Target, a winged helix-turn-helix domain-containing protein from Serratia fonticola: MEYIFNDSVIFKENEGLRYKNQSHAAIKLSVLQSGLLAEIIKAQSEPIHRDVLLDRVWERNSYPPSNSSLNHNVAFLRKSLKELGINDAIIAVHRLGFKLGGGG
Starting binder, a nanobody of 115 residues: QVQLQESGGGLVQAGGSLRLSCAVSGIPSSDYAAYWYRQAPGKQRELVAIIITNILTAYADSAKGRFTISRDNTKNTVYLQMDNLKPEDTAVYYCNAKKGGSSYWGQGTQVTVSS

Computed backbone of the complex, before any changes:
């Protein structure tokens, strides 16, 4: 599934982030970063718990789960999307995890 | 009392356009992701388009480049603009709102595309 942010930036798992009018990735994403964004999007309007993300993304890809690694990769995604003009795309939800922002 | 009501369907010639509307009441526009599905006679209901936030959308391959999903938060209404319609697009179109584990459906609106 190909997801479109702000009718301008396309995300497809394993293809990174690109502008809609370009065929090549503007920002490449690691396996963890790509999986992380995909899982946050699959949660739709609901927050997704840190433990669920660590299970589905880290452990599924045979990486040791780590809150530090999760925080680092969320920060990378937020910075990457902001560089492409997508502000507040991922919102931290205190004591729970993360959700999609941007629109409201 | 969540209610979804589709409108805007009808008969159109191939190559034409329609705009479907889905009026939503009983939940705030910021609280749900919205979907358009369609079901042709003898076929399974299939996904057409998703709007998760006002800025995050996705489309089925059959809809890409021809259909546009959007939402007006002030009217709590979801739209599907359908351009360059083909006879294969003939179906009942349903809107669907998802909030948490709950899913709400409209009654559907018929779209018929003649050759």
């Amino acid at each position: 599934m190909e997801y479109i942010f702000n009718d301008s930036v396309i995300f497809k798992e394993n293809e990174g982030l690109r502008y809609k009018n370009q065929s090549h990735a503007a920002i490449k994403l690691s396996v963890l970063q790509s999986g992380l964004l995909a899982e946050i999007i699959k949660a739709q309007s609901e927050p997704i718990h840190r433990d669920v993300l660590l299970d589905r993304v880290w452990e599924r890809n045979s990486y040791p789960p780590s809150n530090s690694s999760l925080n680092h990769n969320v920060a990378f995604l937020r910075k990457s999307l902001k560089e492409l003009g997508i502000n507040d795309a991922i919102i931290a939800v205190h004591r729970l995890g993360f959700k999609l922002g941007g629109g409201g | 009392q969540v209610q979804l009501q589709e409108s805007g369907g009808g008969l159109v010639q191939a190559g034409g356009s329609l705009r479907l509307s889905c009026a939503v009441s009983g939940i705030p526009s910021s609280d749900y992701a919205a979907y358009w599905y369609r079901q042709a006679p003898g076929k399974q209901r299939e996904l057409v388009a998703i709007i998760i936030t006002n800025i995050l959308t996705a489309y089925a391959d059959s809809a890409k480049g021809r259909f546009t999903i959007s939402r007006d938060n002030t009217k709590n209404t979801v739209y599907l603009q359908m351009d360059n319609l083909k006879p294969e697009d003939t179906a009942v179109y349903y809107c669907n709102a998802k909030k948490g584990g709950s899913s709400y459906w409209g009654q559907g609106t018929q779209v018929t595309v003649s050759s």

Residues of both chains were numbered sequentially along the sequences shown. No laboratory measurements were used: the structures and the binding effects were all computational predictions.

The site joined two strands of the target, holding Y3, I4, F5, K99 and L100, to the helix residue I41 and to nearby loops. The loops supplied M1, E2 and N6 at one end of the chain, the polar group Q44, S45 and E46, then I86, D88 and A89, and the glycine tail G101 to G104. The surface was therefore greasy in the middle, with polar groups and exposed backbone around it.

The starting binder met this site mostly through CDR2. Its L56 lay among the target's Y3, F5, I41 and L100, while I55 and T57 paired backbone to backbone with N6 and I4. From CDR1, A33 and Y35 met Q44, and from CDR3 the backbone of G100 hydrogen-bonded to E46. Each mutant below was built on the best design so far, called the incumbent.

## Mutant 1: I55V and Y59L

Both edits fell in CDR2. I55 touched the target's N6 and G102 and shared a backbone pairing with N6; Y59 rested on I4. I55V trimmed a greasy side chain, and Y59L swapped an aromatic ring for a branched aliphatic one.

The pair was computed to be strongly unfavorable, and the starting design stayed the incumbent. V55 kept N6 but lost G102, and L59 gave up I4 for a backbone pairing with E2. Lost side-chain contact probably contributed, though the two edits were not separated.

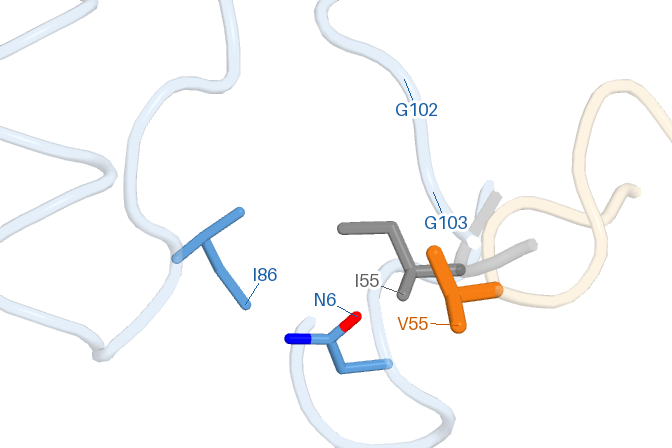
Close-up of I55V, with the old side chain in gray, the new one in orange, and the target's N6, I86, G102 and G103 in blue. In every panel, a dashed line is a polar contact in that particular model; the text goes by what most predictions agree on, which may be fewer bonds.

## Mutant 2: Y32W and L56E

Y32, in CDR1, only grazed the target's S45, and the edit gave it a larger aromatic ring. L56, in CDR2, sat against Y3, F5, I41 and L100, and the edit replaced its greasy side chain with an acid.

This mutant was expected to hurt binding badly, so the incumbent was unchanged. The model gave no trustworthy placement, leaving no new contacts to read. A negative charge suits a greasy patch poorly, which may explain much of the loss, but Y32 was changed too.

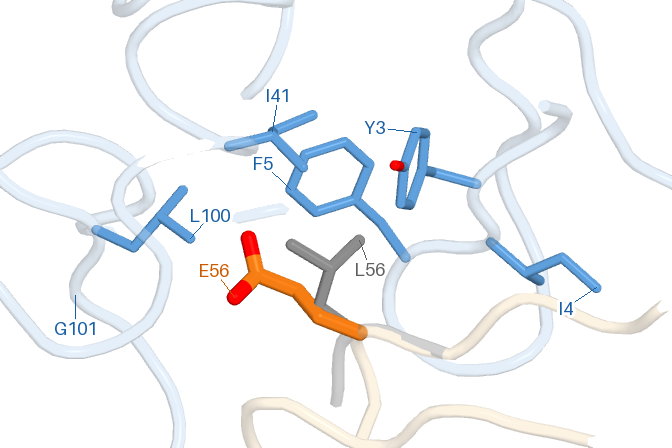
Close-up of L56E laid onto the earlier design's pose, with the target's Y3, I4, F5, I41, L100 and G101 in blue.

## Mutant 3: T53N

T53, in CDR2, made only glancing contact with the target's L100, G101 and G102. The single edit exchanged its small hydroxyl side chain for an amide.

It was computed to be favorable, and T53N was carried forward. The N53 side chain hydrogen-bonded to the backbone of L100 and G101 and touched S45, G102 and G103. Nearby, the binder's N54 gained a side-chain hydrogen bond to the backbone of G102, while I52 exchanged Y3 for L100. The amide's hydrogen-bonding ability was the likely advantage over threonine.

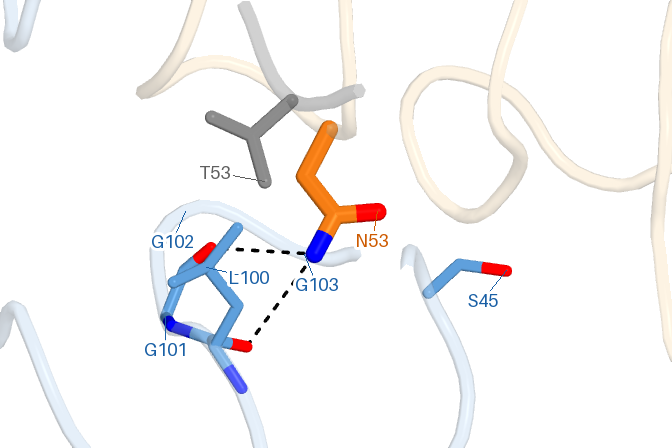
Close-up of T53N, with the target's S45, L100, G101, G102 and G103 in blue.

## Mutant 4: Y35R and I55M

Y35, in CDR1, hydrogen-bonded to the target's Q44; the edit put a long, positively charged side chain there. I55 now touched F5, I86, A89, L100, G101 and G102 while keeping its backbone pairing with N6; the edit made it a flexible thioether.

The combination was expected to hurt, and neither edit was kept. R35 still hydrogen-bonded to Q44, but M55 no longer reached I86 or G102. The binder's N53 also lost S45 and G103. Weaker contact around the glycine tail may be the reason, with the share of each edit unknown.

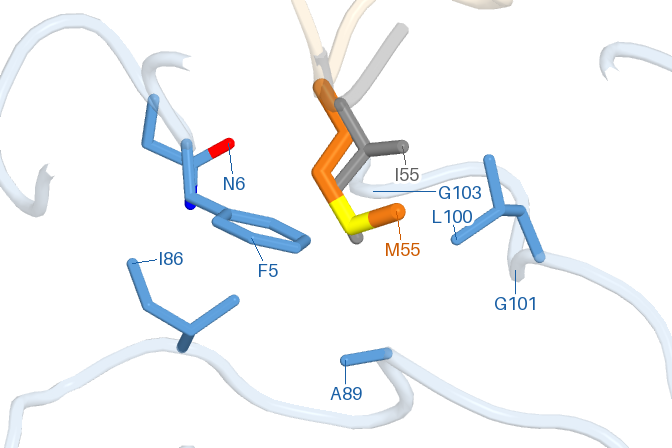
Close-up of I55M, with the target's F5, N6, I86, A89, L100, G101 and G103 in blue.

## Mutant 5: I52V and K98Y

I52, in CDR2, rested on the target's Q44 and L100, and the edit shortened it slightly. K98, in CDR3, skimmed Q44 and S45, and the edit traded its positive charge for an aromatic ring.

Computed to be strongly unfavorable, the mutant left the incumbent in place. V52 kept Q44 and L100 and even added S45, while Y98 merely grazed Q44. Contacts faded elsewhere: the binder's N53 lost S45, N54 lost its packing against G102, and the binder's K99 lost E46. These modest changes did not fully explain so large a drop.

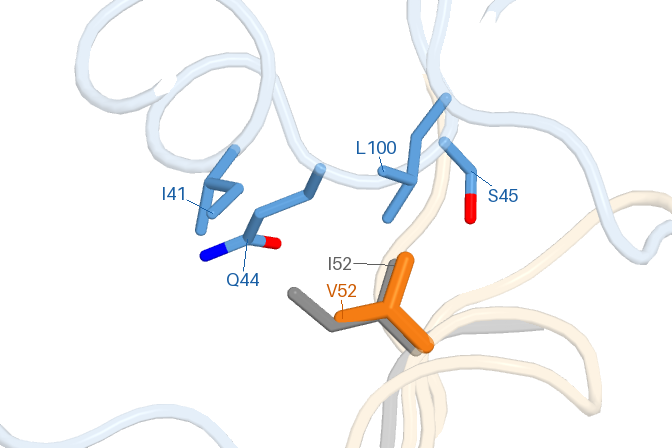
Close-up of I52V, with the target's I41, Q44, S45 and L100 in blue.

## Mutant 6: D31N and N53Q

D31, in CDR1, formed a salt bridge with the target's K99, and the edit removed its charge. N53 hydrogen-bonded to the backbone of L100 and G101 and touched S45, G102 and G103; the edit lengthened its amide side chain.

The mutant was computed to be unfavorable, and the incumbent held. N31 only grazed S45. Q53 touched G101 and G102 but lost both hydrogen bonds, and the binder's N54 lost its contacts with G102. The missing polar links were a plausible cause, though the blame could not be divided between the two edits.

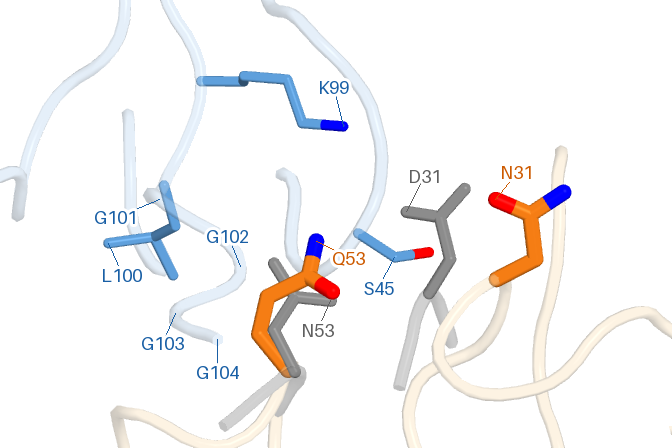
Close-up of D31N and N53Q, with the target's S45, K99, L100, G101, G102, G103 and G104 in blue.

## Mutant 7: S30V and Y35H

Both positions were in CDR1. S30 lightly brushed the target's G102, G103 and G104, and the edit made it greasy. Y35 hydrogen-bonded to Q44, and the edit replaced its phenol with a smaller imidazole.

Together they were expected to help, and both S30V and Y35H entered the incumbent. V30 settled against G103, and H35 kept the hydrogen bond to Q44, although the binder's K99 lost E46. Added nonpolar contact from V30 may have helped, but this mutant alone could not assign the gain.

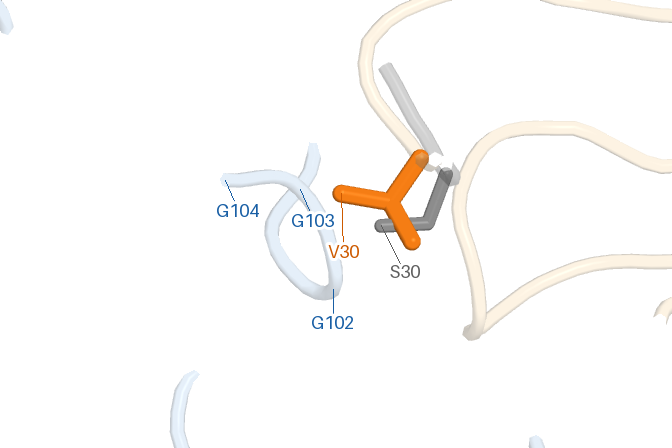
Close-up of S30V, with the target's G102, G103 and G104 in blue.

## Mutant 8: H35Y and N53T

H35 hydrogen-bonded to the target's Q44, and the edit restored the original tyrosine. N53 touched S45, G102 and G103 and hydrogen-bonded to the backbone of L100 and G101; its edit restored the original threonine.

A large loss was computed, so the incumbent kept H35 and N53. Y35 still hydrogen-bonded to Q44, whereas T53 touched only L100. The binder's D31 gained a backbone hydrogen bond to S45, evidently without making up the difference. Losing the amide's hydrogen bonds was the likelier cause, in line with the earlier single edit T53N.

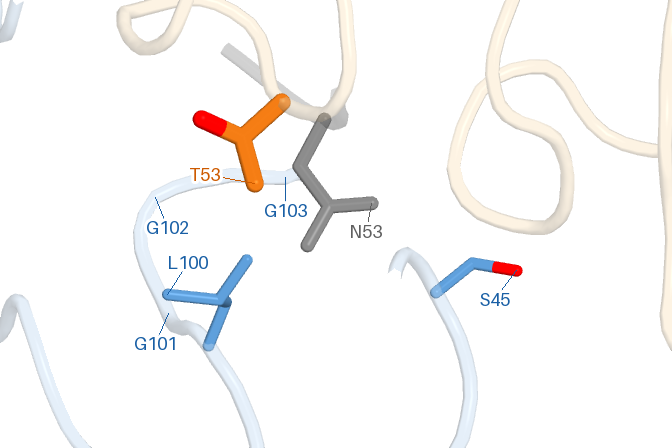
Close-up of N53T, with the target's S45, L100, G101, G102 and G103 in blue.

## Mutant 9: P28T and D31Y

P28, in CDR1, had no steady contact with the target, and the edit made it a small polar residue. D31 now only skimmed S45 and G104; the edit replaced its acid with a large aromatic side chain.

The pair was computed to be favorable, and P28T and D31Y were both carried forward. T28 still made no steady contact, but Y31 spread over the target's K99, G101 and G102. The aromatic ring's broader contact probably helped, though an indirect effect of P28T was not ruled out.

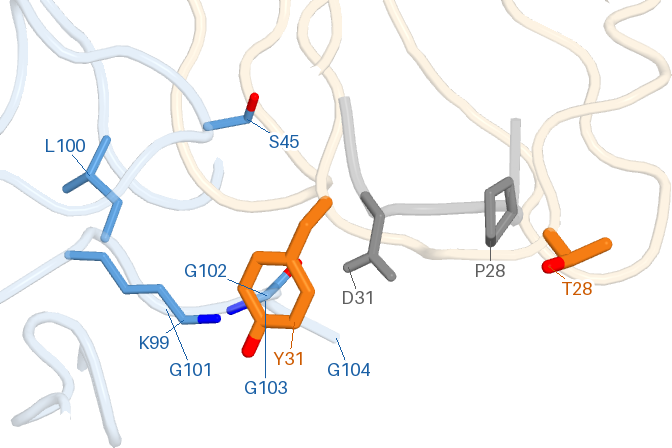
Close-up of P28T and D31Y, with the target's S45, K99, L100, G101, G102, G103 and G104 in blue.

## Mutant 10: I50V

I50, in CDR2, made slight contact with the target's M1 and Q44. The edit, tested alone, shortened this greasy side chain while leaving it branched.

It was computed to be neutral, and the incumbent kept I50. V50 still skimmed Q44 but no longer reached M1. So little contact was at stake that a small trim would be expected to matter little.

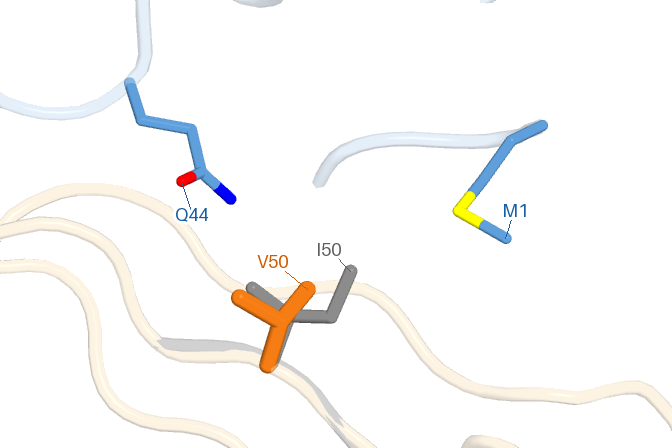
Close-up of I50V, with the target's M1 and Q44 in blue.

## Mutant 11: I50Y and N53M

This time I50, with its slight contacts to the target's M1 and Q44, became a bulky aromatic. N53 touched S45 and G102 and hydrogen-bonded to the backbone of G101; its edit substituted a greasy thioether.

The mutant was expected to hurt greatly, and neither edit was retained. No reliable placement emerged, so the new contacts could not be judged. Methionine cannot replace the amide's side-chain hydrogen bond, a likely handicap, but the added bulk at position 50 could also have mattered.

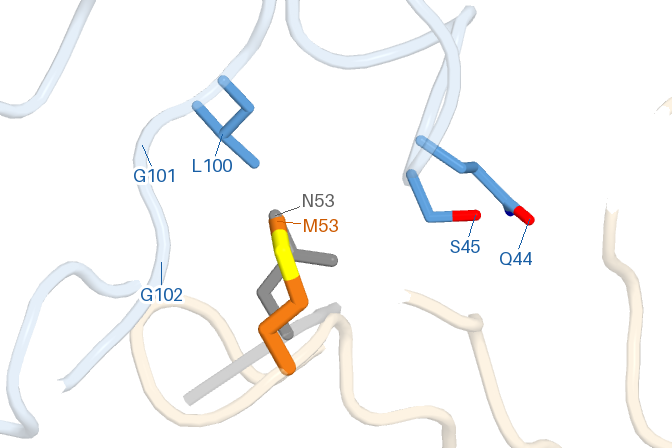
Close-up of N53M, with the target's Q44, S45, L100, G101 and G102 in blue.

## Mutant 12: Y31F and L56M

Y31 lay against the target's K99, G101 and G102, and the edit removed only its hydroxyl. L56 touched Y3, F5 and I41, and the edit gave it a longer, unbranched greasy side chain.

Computed to be strongly unfavorable, this mutant changed nothing in the incumbent. The model was again unsure where the binder sat. Both new residues were still largely nonpolar, so simple chemistry did not explain the size of the loss, nor which edit caused it.

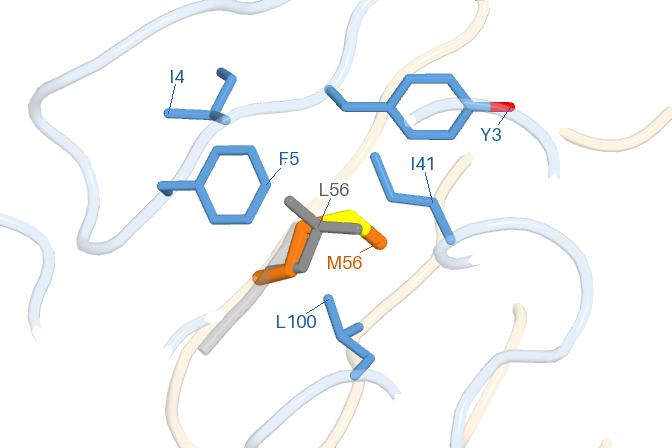
Close-up of L56M, with the target's Y3, I4, F5, I41 and L100 in blue.

## Mutant 13: Y32P and L56F

Y32 grazed the target's S45, and the edit put a rigid proline in CDR1. L56, among Y3, F5 and I41, became a larger aromatic residue.

The pair was expected to hurt severely, and the incumbent stood. Without a dependable pose, no replacement contacts could be described. The ring at 56 may have been too large for the space leucine filled, but proline may equally have disturbed the loop.

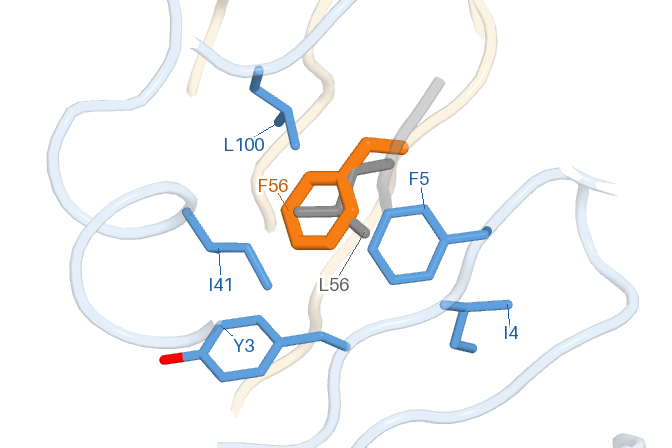
Close-up of L56F, with the target's Y3, I4, F5, I41 and L100 in blue.

## Mutant 14: L56Y and A58T

L56 kept its place against the target's Y3, F5 and I41, and the edit introduced a large aromatic ring with a hydroxyl. A58, also in CDR2, touched M1 and Y3; the edit made it bulkier and polar.

A large unfavorable effect was computed, and both original residues stayed. The predicted placement was too uncertain to interpret. Extra size at two neighboring contact points was a reasonable suspect, without showing which mattered more.

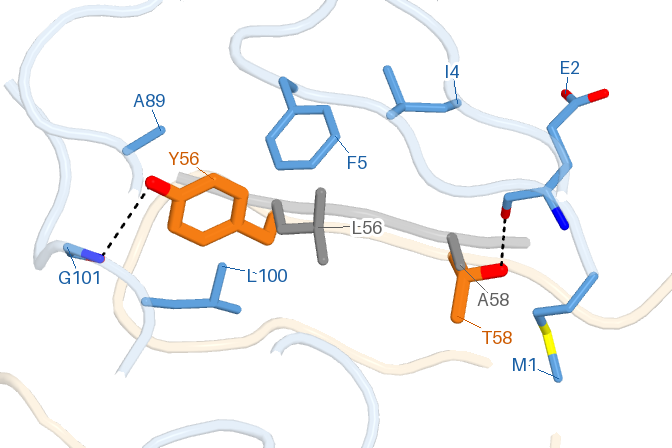
Close-up of L56Y and A58T, with the target's M1, E2, I4, F5, A89, L100 and G101 in blue.

## Mutant 15: Y31L and I52V

Y31 covered the target's K99, G101 and G102, and the edit replaced its ring with an aliphatic side chain. I52 touched Q44 and L100, and the edit shortened it.

The mutant was computed to be far less favorable than the incumbent, which remained. L31 lost all steady contact, while V52 kept both of its partners. The binder's L56 gained L100, but N53 lost S45 and Y59 lost I4. Loss of the aromatic contact at position 31 was a likely contributor.

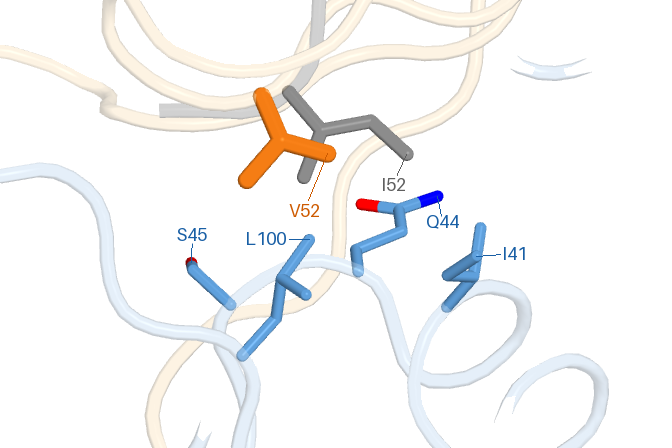
Close-up of I52V, with the target's I41, Q44, S45 and L100 in blue.

## Mutant 16: Y31D and L56I

Y31, resting on the target's K99, G101 and G102, was returned to the original acid. L56, set against Y3, F5 and I41, became its isomer isoleucine.

The pair was expected to hurt, and the incumbent survived. D31 regained a salt bridge with the target's K99, and I56 held its three partners and added L100, yet the binder's I55 lost G103. The salt bridge apparently did not make up for the aromatic contact, though L56I may have contributed.

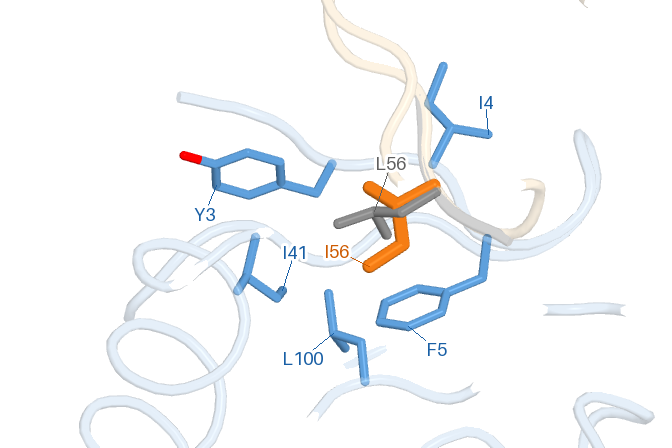
Close-up of L56I, with the target's Y3, I4, F5, I41 and L100 in blue.

## Mutant 17: H35Y and A58S

H35 hydrogen-bonded to the target's Q44, and the edit brought back tyrosine. A58 touched M1 and Y3, and the edit added a small hydroxyl.

Overall the change was computed to be neutral, so neither edit was adopted. Y35 kept the bond to Q44. The S58 side chain hydrogen-bonded to the backbone of E2 and stayed against Y3 but left M1. The new polar contact may have offset the lost one.

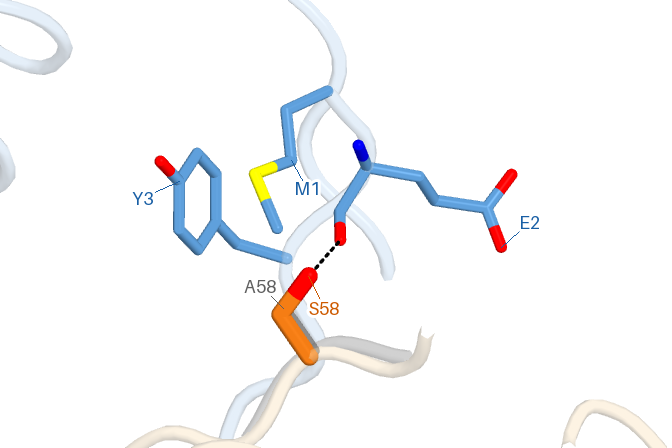
Close-up of A58S, with the target's M1, E2 and Y3 in blue.

## Mutant 18: Y31S and L56D

Y31, still against the target's K99, G101 and G102, became a small polar serine. L56, still among Y3, F5 and I41, became a short acid.

This was computed to be strongly unfavorable, and the incumbent was retained. The pose could not be trusted. Putting charge in the greasy patch and removing the ring at 31 were both plausible causes, and they were not separated.

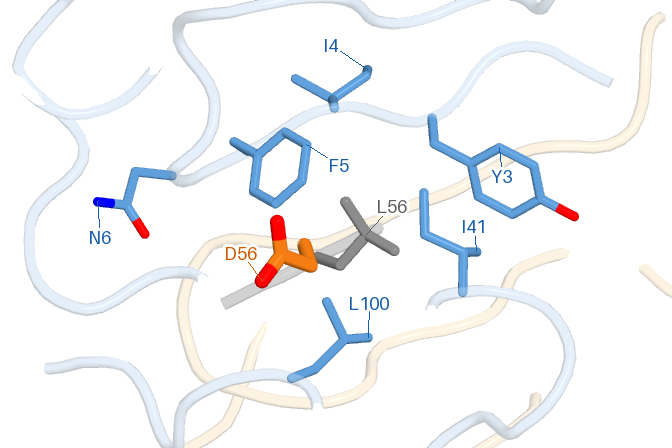
Close-up of L56D laid onto the earlier design's pose, with the target's Y3, I4, F5, N6, I41 and L100 in blue.

## The final incumbent

The best design carried P28T, S30V, D31Y, Y35H and T53N, and was computed to be far more favorable than the starting binder.

Final binder: QVQLQESGGGLVQAGGSLRLSCAVSGITSVYYAAHWYRQAPGKQRELVAIIINNILTAYADSAKGRFTISRDNTKNTVYLQMDNLKPEDTAVYYCNAKKGGSSYWGQGTQVTVSS

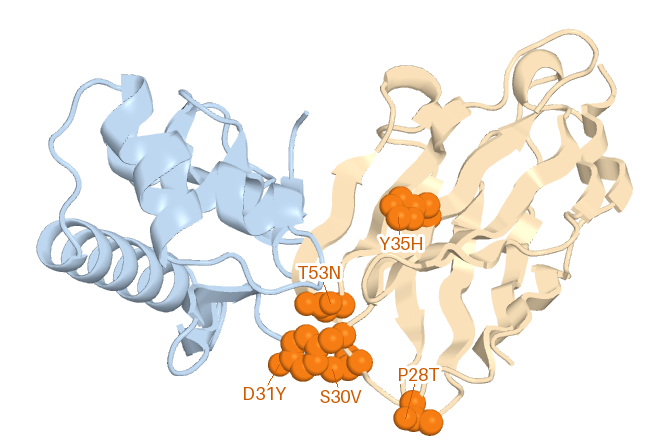
The whole final complex, with the target in pale blue, the binder in pale orange, and the side chains that differ from the start as orange spheres.

## What this target wants from a binder

The predictions favored a greasy CDR2 core framed by well-placed polar contacts. At position 56, leucine against Y3, F5 and I41 was never improved upon: acids, aromatics, methionine and isoleucine all came in losing pairs. Charge there is best avoided; the verdict on the others is less certain because each had a partner edit. Isoleucine at 55 and 52 also looked worth keeping, since the mutants that changed them were predicted to lose, again always in pairs.

Position 53 gave the clearest lesson. Asparagine was predicted to beat threonine when tested alone, and its side chain could hydrogen-bond to the target's exposed backbone near G101. Threonine, glutamine and methionine there all appeared in losing pairs, so a short amide is the favored choice.

At position 31, a tyrosine across K99 and the glycine tail was favored. Aspartate could form a salt bridge with K99, yet its return came with a predicted loss; phenylalanine, leucine and serine fared no better, all in pairs. At position 35, a side chain that hydrogen-bonds to Q44 seemed useful, but tyrosine and histidine may be nearly interchangeable, and arginine kept that bond in a losing pair. A small nonpolar residue at 30 may help against G103.

Some positions looked more tolerant. Valine at 50 was neutral, and serine at 58 was neutral alongside H35Y, whereas bulkier choices at both places came in mutants predicted to lose heavily. For this target, the predictions favor keeping the greasy center, meeting the exposed backbone with a short amide, and avoiding charge or excess bulk where CDR2 sits close.